Client: What is the target, and where does the binder sit on it?

Consultant: It is a DNA-binding transcriptional regulator of the MarR family, from Alphaproteobacteria. The site spans helix ends, short strands and neighbouring loops. All structures and binding changes here are computed by a model, not measured.

Client: The binder is a nanobody, numbered sequentially along its chain, as is the target.

Target: MTSAASTPAYVLDEQIGFILRQVSQRHTTIFMTLMGEDLTPTQWAALAKLHQLGPLSQNLLGRHTAMDAATIKGVVDRLTKRGLTATSPDPDDGRRLLVALTPEGEAMVERCLPRAIAITEETLKELSAAERATLTALLQKML

Starting design: DVQLQASGGGSVQAGGSLRLSCVASQNISGAPVVGWYRQVPGSQRERVALIFLGRISYAGSVEGRFTISRDNAKNSIYLQMNNLKPEDSAVYYCRAFKDKDYWGQGTQVTVSS

Predicted starting complex, target first:
Amino acid sequence: MTSAASTPAYVLDEQIGFILRQVSQRHTTIFMTLMGEDLTPTQWAALAKLHQLGPLSQNLLGRHTAMDAATIKGVVDRLTKRGLTATSPDPDDGRRLLVALTPEGEAMVERCLPRAIAITEETLKELSAAERATLTALLQKML
Amino acid sequence: DVQLQASGGGSVQAGGSLRLSCVASQNISGAPVVGWYRQVPGSQRERVALIFLGRISYAGSVEGRFTISRDNAKNSIYLQMNNLKPEDSAVYYCRAFKDKDYWGQGTQVTVSS
Repeated sequence: MTSAASTPAYVLDEQIGFILRQVSQRHTTIFMTLMGEDLTPTQWAALAKLHQLGPLSQNLLGRHTAMDAATIKGVVDRLTKRGLTATSPDPDDGRRLLVALTPEGEAMVERCLPRAIAITEETLKELSAAERATLTALLQKML
Repeated sequence: DVQLQASGGGSVQAGGSLRLSCVASQNISGAPVVGWYRQVPGSQRERVALIFLGRISYAGSVEGRFTISRDNAKNSIYLQMNNLKPEDSAVYYCRAFKDKDYWGQGTQVTVSS
């Protein structure tokens, strides 16, 4: 350990939180450039998860996409206004909303899947296949 | 809690047929979502066939070859798989969403060319 007078005790550029924020900003810029369709990353995540699993309750969709109740509600409301999702009351629990893709939402996801793949490739383009596998494994371990 | 028991998987040659069954431990009549999904190693679980509020839908890759059905009296969900292809090889999972999201343990389907 060096004294405070000769060596910095804290270097912002080396902090994992600062690095993650910058990488996330770069990813978002790539996403907004390549995705089109006026979709945000969270809107895309919701659409993609509904495409994979079919209808989900709104709260379960939030859990699958790491969004709290207020956030997933806002995302679903905007997607529904655009005609990409539809909500219906759960017949067994009227307090619960079931969320499903509309035919337009299904078509949107299918059209956008190649762009989502391109976003991933561009985000990771400086990494070898081995480095990508290692990075993904390490990030998943941190979740 | 509801437990789902999937069965009916096995090995079959391309062009063959299998019928998967999924039996629930409790009444699942009225469940707004029931379906079948599949997963190959290294990939996400993907939907194959679904009944949502009475509407049936299929993944494009299986449409015309697979038929989902539901027998509420037997608490059962079925998947008839005809004209099987090697690409259909996967673990197949049944799903019922009622008060919670319930999944079966999976049944292996292997299609050899």

Consultant: Each variant is compared with the template, meaning the best design so far. We begin with the starting design in that role.

Client: Does Ala31 to Asp, with Pro32 to Tyr, strengthen or weaken the complex?

Consultant: It weakens it greatly in the prediction, leaving no reliable binding mode. In the template's CDR1, Ala31 grazes the target's Asp92, while Pro32 rests against the target's Pro91 and Leu98. A new acid could repel Asp92, and tyrosine could crowd the space that proline fits, but the pair cannot be separated.

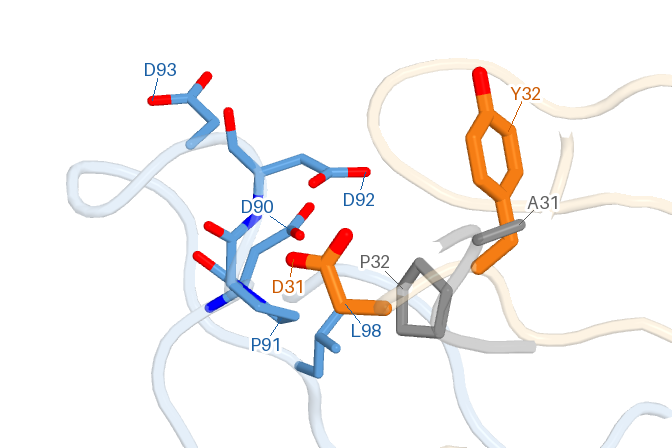
Ala31 to Asp and Pro32 to Tyr, overlaid on the template pose near target Pro91, Asp92 and Leu98, with old side chains gray, new ones orange and target residues blue. Dashes in these pictures mark polar contacts in a single prediction; the description keeps to bonds found in a majority of the models.

Client: If Phe52 to Met and Asp101 to Met were made together, would the binder lose grip?

Consultant: Yes, its predicted grip loosens sharply, and no dependable pose emerges. Phe52, in CDR2, covers a nonpolar patch formed by the target's Pro55, Leu98 and Ala100. Asp101, in CDR3, lies against the target's Leu60. Methionine is hydrophobic, but it may be a poor substitute for a flat ring or a short acid.

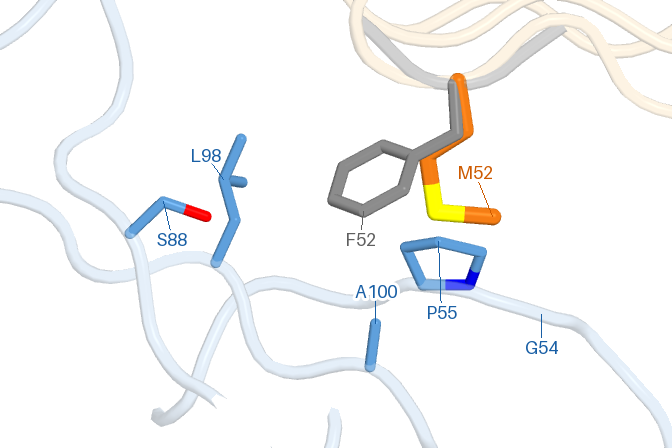
Phe52 to Met, overlaid on the template pose beside target Pro55, Leu98 and Ala100.

Client: After Gly30 to Ser, does binding go down?

Consultant: No, predicted binding stays about level, so the template is kept. Gly30 in CDR1 only brushes the target's Asp92, whereas serine forms a hydrogen bond with it. The binder's Phe97 also reaches the target's Leu60. An exposed hydrogen bond may earn little because water already satisfies both partners.

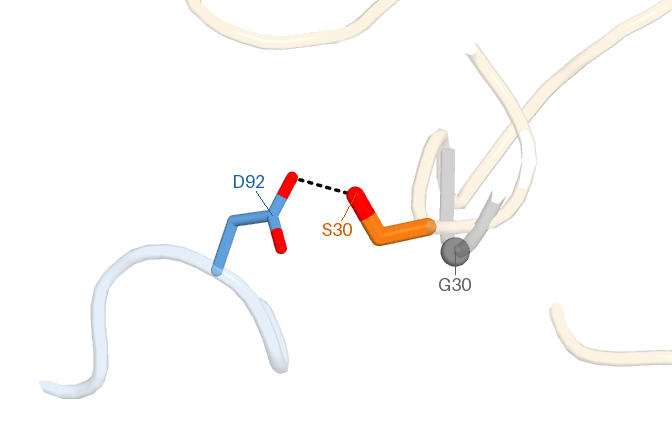
Gly30 to Ser, with target Asp92.

Client: Would an Asp101 to Asn variant beat the template?

Consultant: Probably not; it is predicted to fall far short, with no trustworthy placement. Asparagine is nearly the same size as aspartate, so the old contact with the target's Leu60 does not explain this. The charge may help hold CDR3 in shape, but that is an inference.

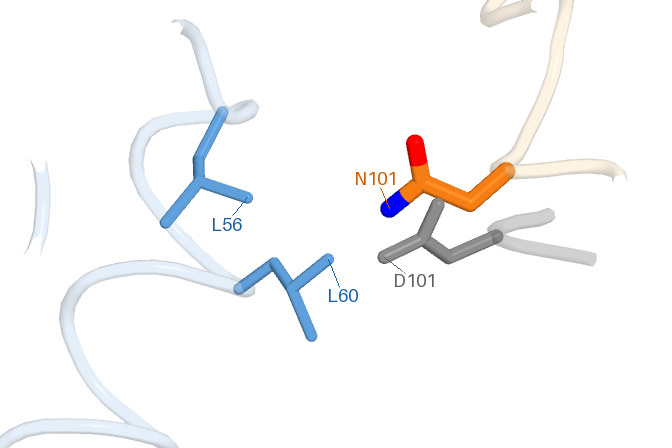
Asp101 to Asn, near target Leu56 and Leu60.

Client: Good or bad for binding: Arg95 to Phe?

Consultant: Very bad, the model predicts, and it cannot settle on a pose. Arg95, at the base of CDR3, hydrogen-bonds to the backbone of the target's Leu53 and Pro55. Backbone carbonyls need donors, which arginine supplies on a long arm and a phenylalanine ring lacks.

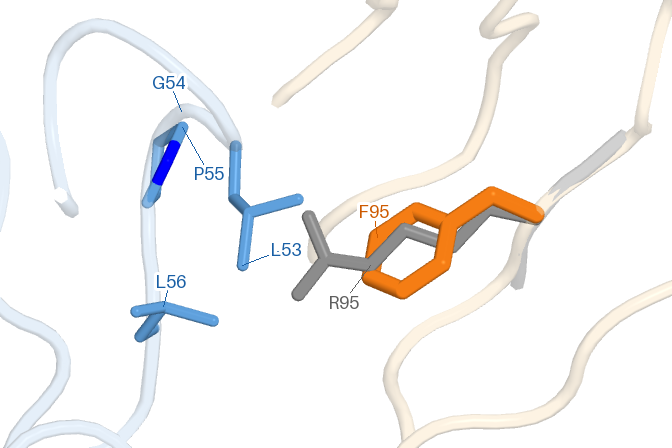
Arg95 to Phe, overlaid on the template pose beside target Leu53 to Leu56.

Client: Does Phe97 to Ile strengthen or weaken the complex?

Consultant: It weakens the modelled complex severely, leaving the arrangement uncertain. Phe97 in CDR3 lies across the target's Ser57, Arg96 and Leu98. Isoleucine is also nonpolar, but being shorter and branched, it probably cannot span that surface.

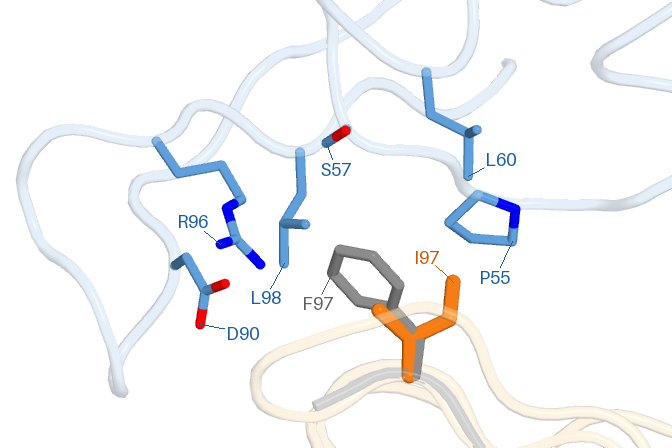
Phe97 to Ile, overlaid on the template pose among target Ser57, Arg96 and Leu98.

Client: Would the binder lose grip with Phe52 to Thr plus Asp101 to Val?

Consultant: Yes, a large loss is predicted, with no credible pose. Threonine would cover much less of the target's Pro55, Leu98 and Ala100 than the ring does. Valine looks suited to the target's Leu60, yet it removes the same charge as asparagine did. Either mutation could be responsible.

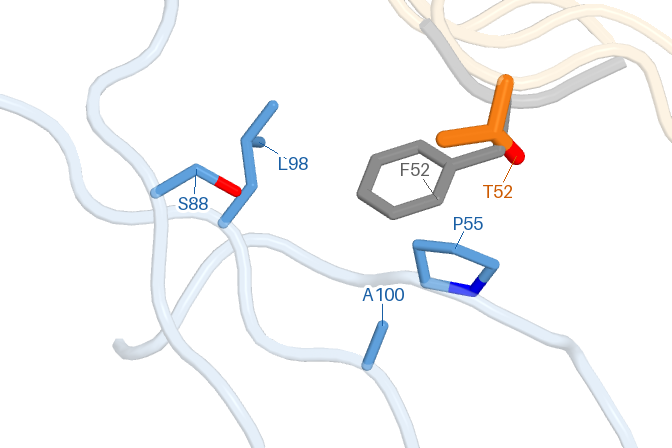
Phe52 to Thr, overlaid on the template pose beside target Pro55, Leu98 and Ala100.

Client: After Gly30 to Trp and Arg95 to Val, does binding go down?

Consultant: Yes, predicted binding drops steeply, and the binder's position becomes unclear. Valine cannot make the hydrogen bonds from Arg95 to the target backbone, which may be reason enough. Tryptophan also adds great bulk where glycine just skims the target's Asp92, though its share is unknown.

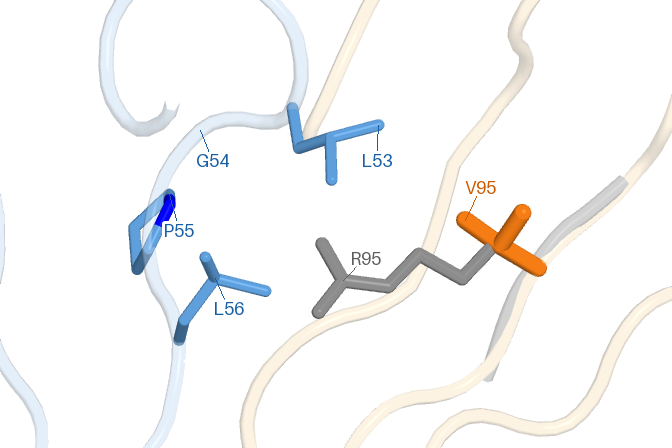
Arg95 to Val, overlaid on the template pose beside target Leu53 to Leu56.

Client: Would Pro32 to Tyr with Phe52 to His beat the template?

Consultant: Probably not; the model puts it far behind and finds no convincing pose. Both original residues touch the target's Leu98, so this patch is altered from two sides. Histidine keeps a ring, but a smaller, more polar one, and tyrosine replaces a compact, rigid proline. Either might spoil the fit.

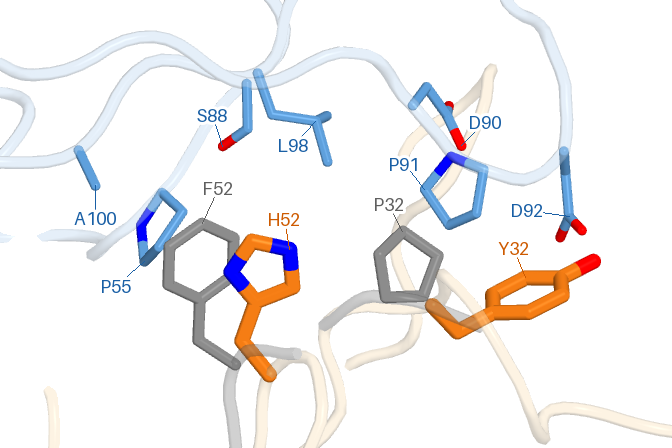
Pro32 to Tyr and Phe52 to His, overlaid on the template pose near target Pro55, Pro91 and Leu98.

Client: Good or bad for binding: Asp99 to Phe with Lys100 to Asp?

Consultant: Good, by the prediction, and this variant becomes the template. Both mutations are in CDR3. Phe99 keeps the backbone hydrogen bond that Asp99 makes to the target's Arg96, and adds packing against the target's Asp92. Lys100 sits at the fringe of the target's Arg96, while Asp100 lightly touches the target's Arg63.

Nearby, the binder's Phe97 trades contact with Arg96 for Leu60 on the target. The binder's Lys98 packs against Asp92 but loses its backbone bond to Arg96. Charge may explain the gain, since an acid leaves the vicinity of Asp92 and another replaces a lysine near the arginines. Neither mutation can take the credit alone.

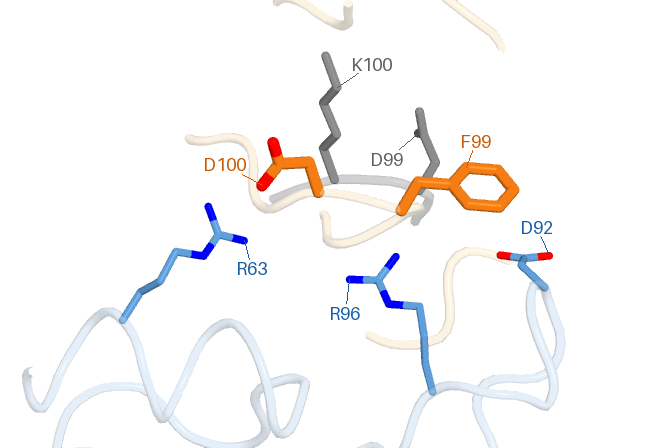
Asp99 to Phe and Lys100 to Asp, with target Arg63, Asp92 and Arg96.

Client: Does Gly30 to Tyr, with Pro32 to Asp, strengthen or weaken the complex?

Consultant: It weakens it greatly in the model, and no reliable pose remains. Aspartate would swap proline's nonpolar contact with the target's Pro91 and Leu98 for a charge, close to the target's acidic Asp90 and Asp92. Tyrosine may also crowd a spot where glycine hardly reaches the target.

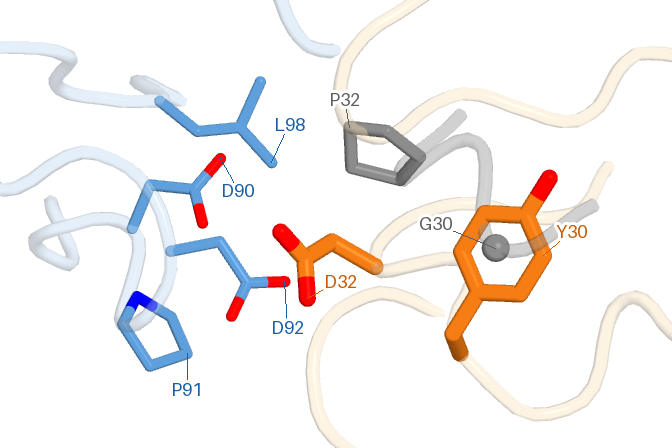
Gly30 to Tyr and Pro32 to Asp, near target Asp90, Pro91, Asp92 and Leu98.

Client: If the Phe52 to Arg variant were made, would it lose grip?

Consultant: Yes, its expected grip is far looser, with no well-defined placement. This mutation stands alone, so it shows that the position matters in itself. The target's Pro55, Leu98 and Ala100 offer no countercharge, and arginine presumably pays for shedding water while losing the ring's fit.

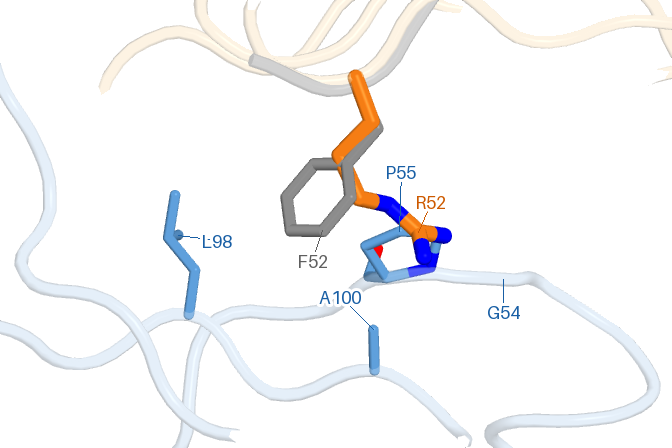
Phe52 to Arg, overlaid on the template pose beside target Pro55, Leu98 and Ala100.

Client: After Pro32 to Ile and Phe52 to Tyr, does binding go down?

Consultant: Yes, it falls a long way in the prediction, and the pose is unresolved. Both replacements could in principle still pack around the target's Leu98. However, isoleucine lacks proline's backbone constraint, and tyrosine adds a hydroxyl that needs room and a partner. Exact shape seems important for at least one of them.

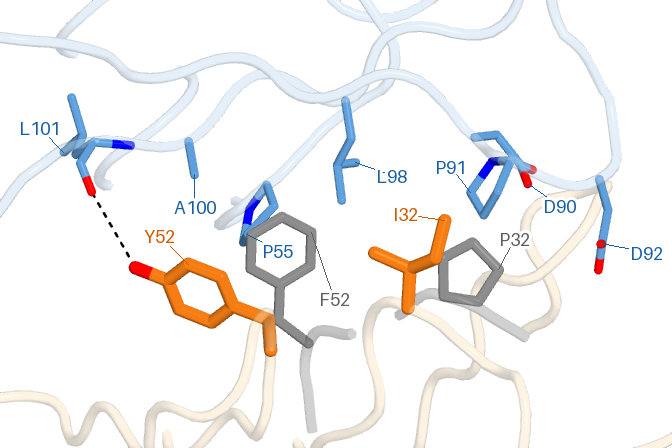
Pro32 to Ile and Phe52 to Tyr, near target Pro55, Pro91, Leu98 and Ala100.

Client: Would a Phe99 to Gly variant beat the template?

Consultant: Most likely, yes; it is predicted to bind better and becomes the template, with Asp100 retained. Phe99 packs against the target's Asp92 and bonds through its backbone to the target's Arg96. Glycine gives up both, merely brushing the target's Asp90 and Arg96, and the binder's Lys98 stops packing on Asp92.

Elsewhere, contacts return: the binder's Phe97 meets the target's Arg96, its Gln44 hydrogen-bonds to the target's Gln52, and its Arg47 leans on the target's His51. Glycine's flexibility may let CDR3 settle and the whole binder seat better. The ring at 99 is evidently dispensable.

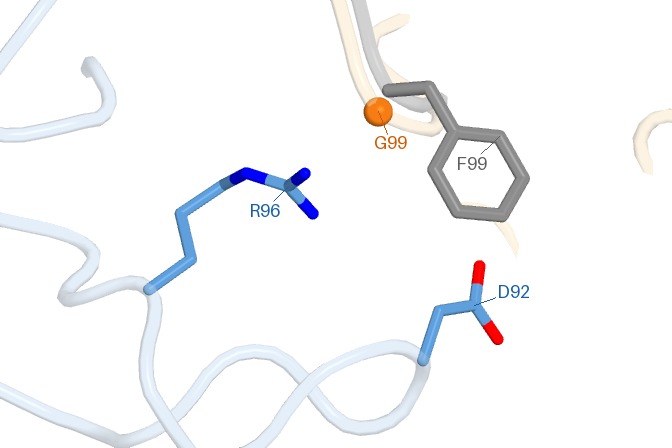
Phe99 to Gly, with target Asp92 and Arg96.

Client: Good or bad for binding: the binder's Leu53 to Phe?

Consultant: Very bad, as computed, with no pose to trust. This CDR2 leucine rests on the target's Pro91. Aromatic rings often stack well on proline, so the contact alone does not explain the loss. The larger, stiffer side chain may simply not fit.

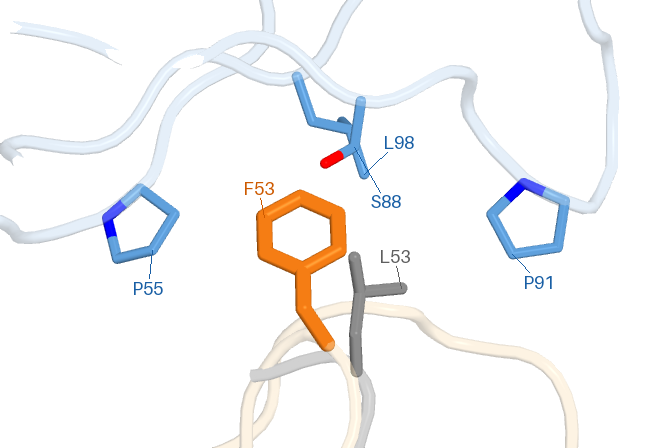
Binder Leu53 to Phe, overlaid on the template pose near target Pro91 and Leu98.

Client: Does Val33 to Ile, with Arg95 to Thr, strengthen or weaken the complex?

Consultant: It weakens the predicted complex drastically, leaving no clear binding mode. Val33 in CDR1 makes only slight contact with the target's Pro55 in this template. Threonine can donate a hydrogen bond, but is probably too short to reach the target backbone as Arg95 does. That fits the other replacements at 95, although isoleucine may contribute.

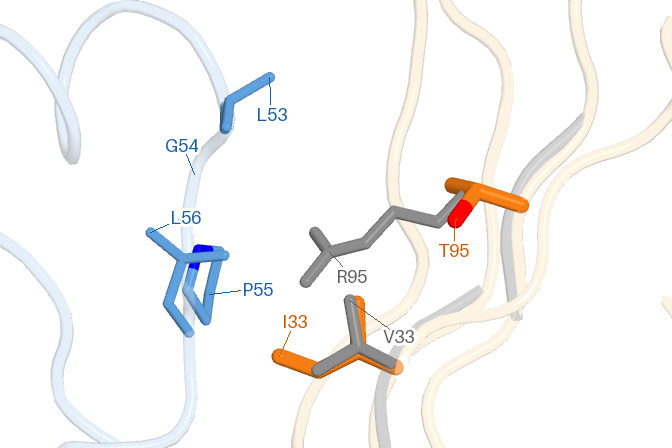
Val33 to Ile and Arg95 to Thr, overlaid on the template pose beside target Leu53 to Leu56.

Client: Would the binder lose grip with Asp100 to Ser plus Asp101 to Tyr?

Consultant: Yes, the model expects a much looser grip and cannot place the binder reliably. Asp100 lies at the edge of the target's Leu60 and Arg63, and Asp101 rests on that leucine. The variant removes both negative charges near the arginine and adds a bulky ring. It fits the pattern at 101, but says little about 100 alone.

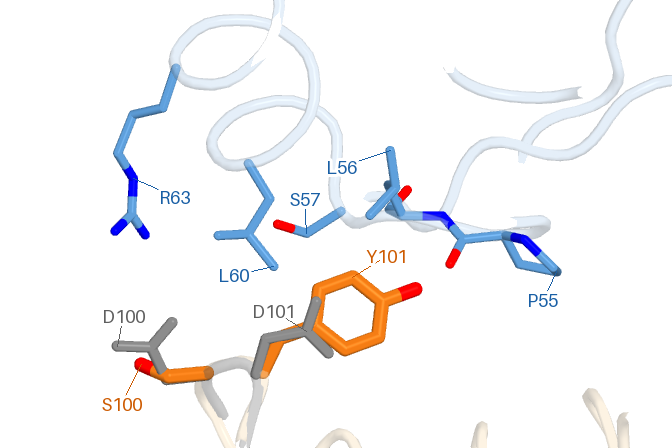
Asp100 to Ser and Asp101 to Tyr, overlaid on the template pose near target Leu60 and Arg63.

Client: Which design is best overall?

Consultant: The one carrying Asp99 to Gly and Lys100 to Asp. It is predicted to bind far better than the starting design, with moderate confidence in its interface.

Final design: DVQLQASGGGSVQAGGSLRLSCVASQNISGAPVVGWYRQVPGSQRERVALIFLGRISYAGSVEGRFTISRDNAKNSIYLQMNNLKPEDSAVYYCRAFKGDDYWGQGTQVTVSS

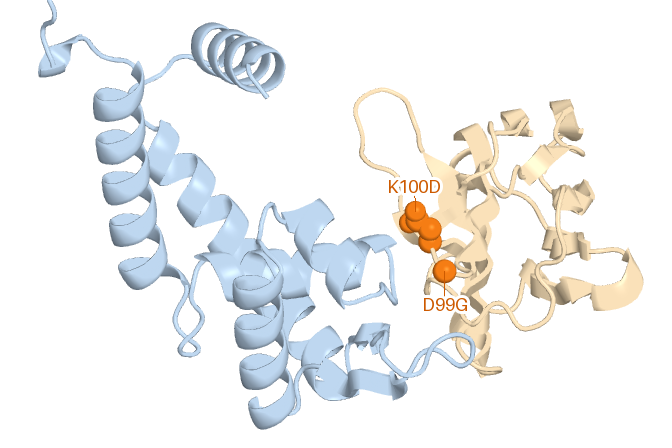
The final complex, target pale blue and binder pale orange, with the changed residues Gly99 and Asp100 marked by orange spheres.

Client: What does this target want from a binder?

Consultant: The predictions favor closely fitting nonpolar side chains around the target's Pro55, Pro91 and Leu98: on the binder, aromatic Phe52 and Phe97, Leu53, and probably Pro32, which is only changed in pairs. They favor Arg95 as a long donor to the target backbone, and Asp101, where even asparagine fares badly.

Several binder contacts persist but are untested. Lys98 forms a salt bridge with the target's Asp92. In the framework, Tyr37, Gln44, Arg45, Arg47 and Trp103 hold the target's His51 to Leu53 stretch, and Arg47 also pairs with the target's Glu106.

The predicted gains lie at the CDR3 tip, with flexible glycine at 99 alongside an acid at 100. The predictions argue against burying charge in the nonpolar patch, resizing its well-fitted side chains, removing the charges at 95 and 101, or assuming that an extra contact always improves predicted binding.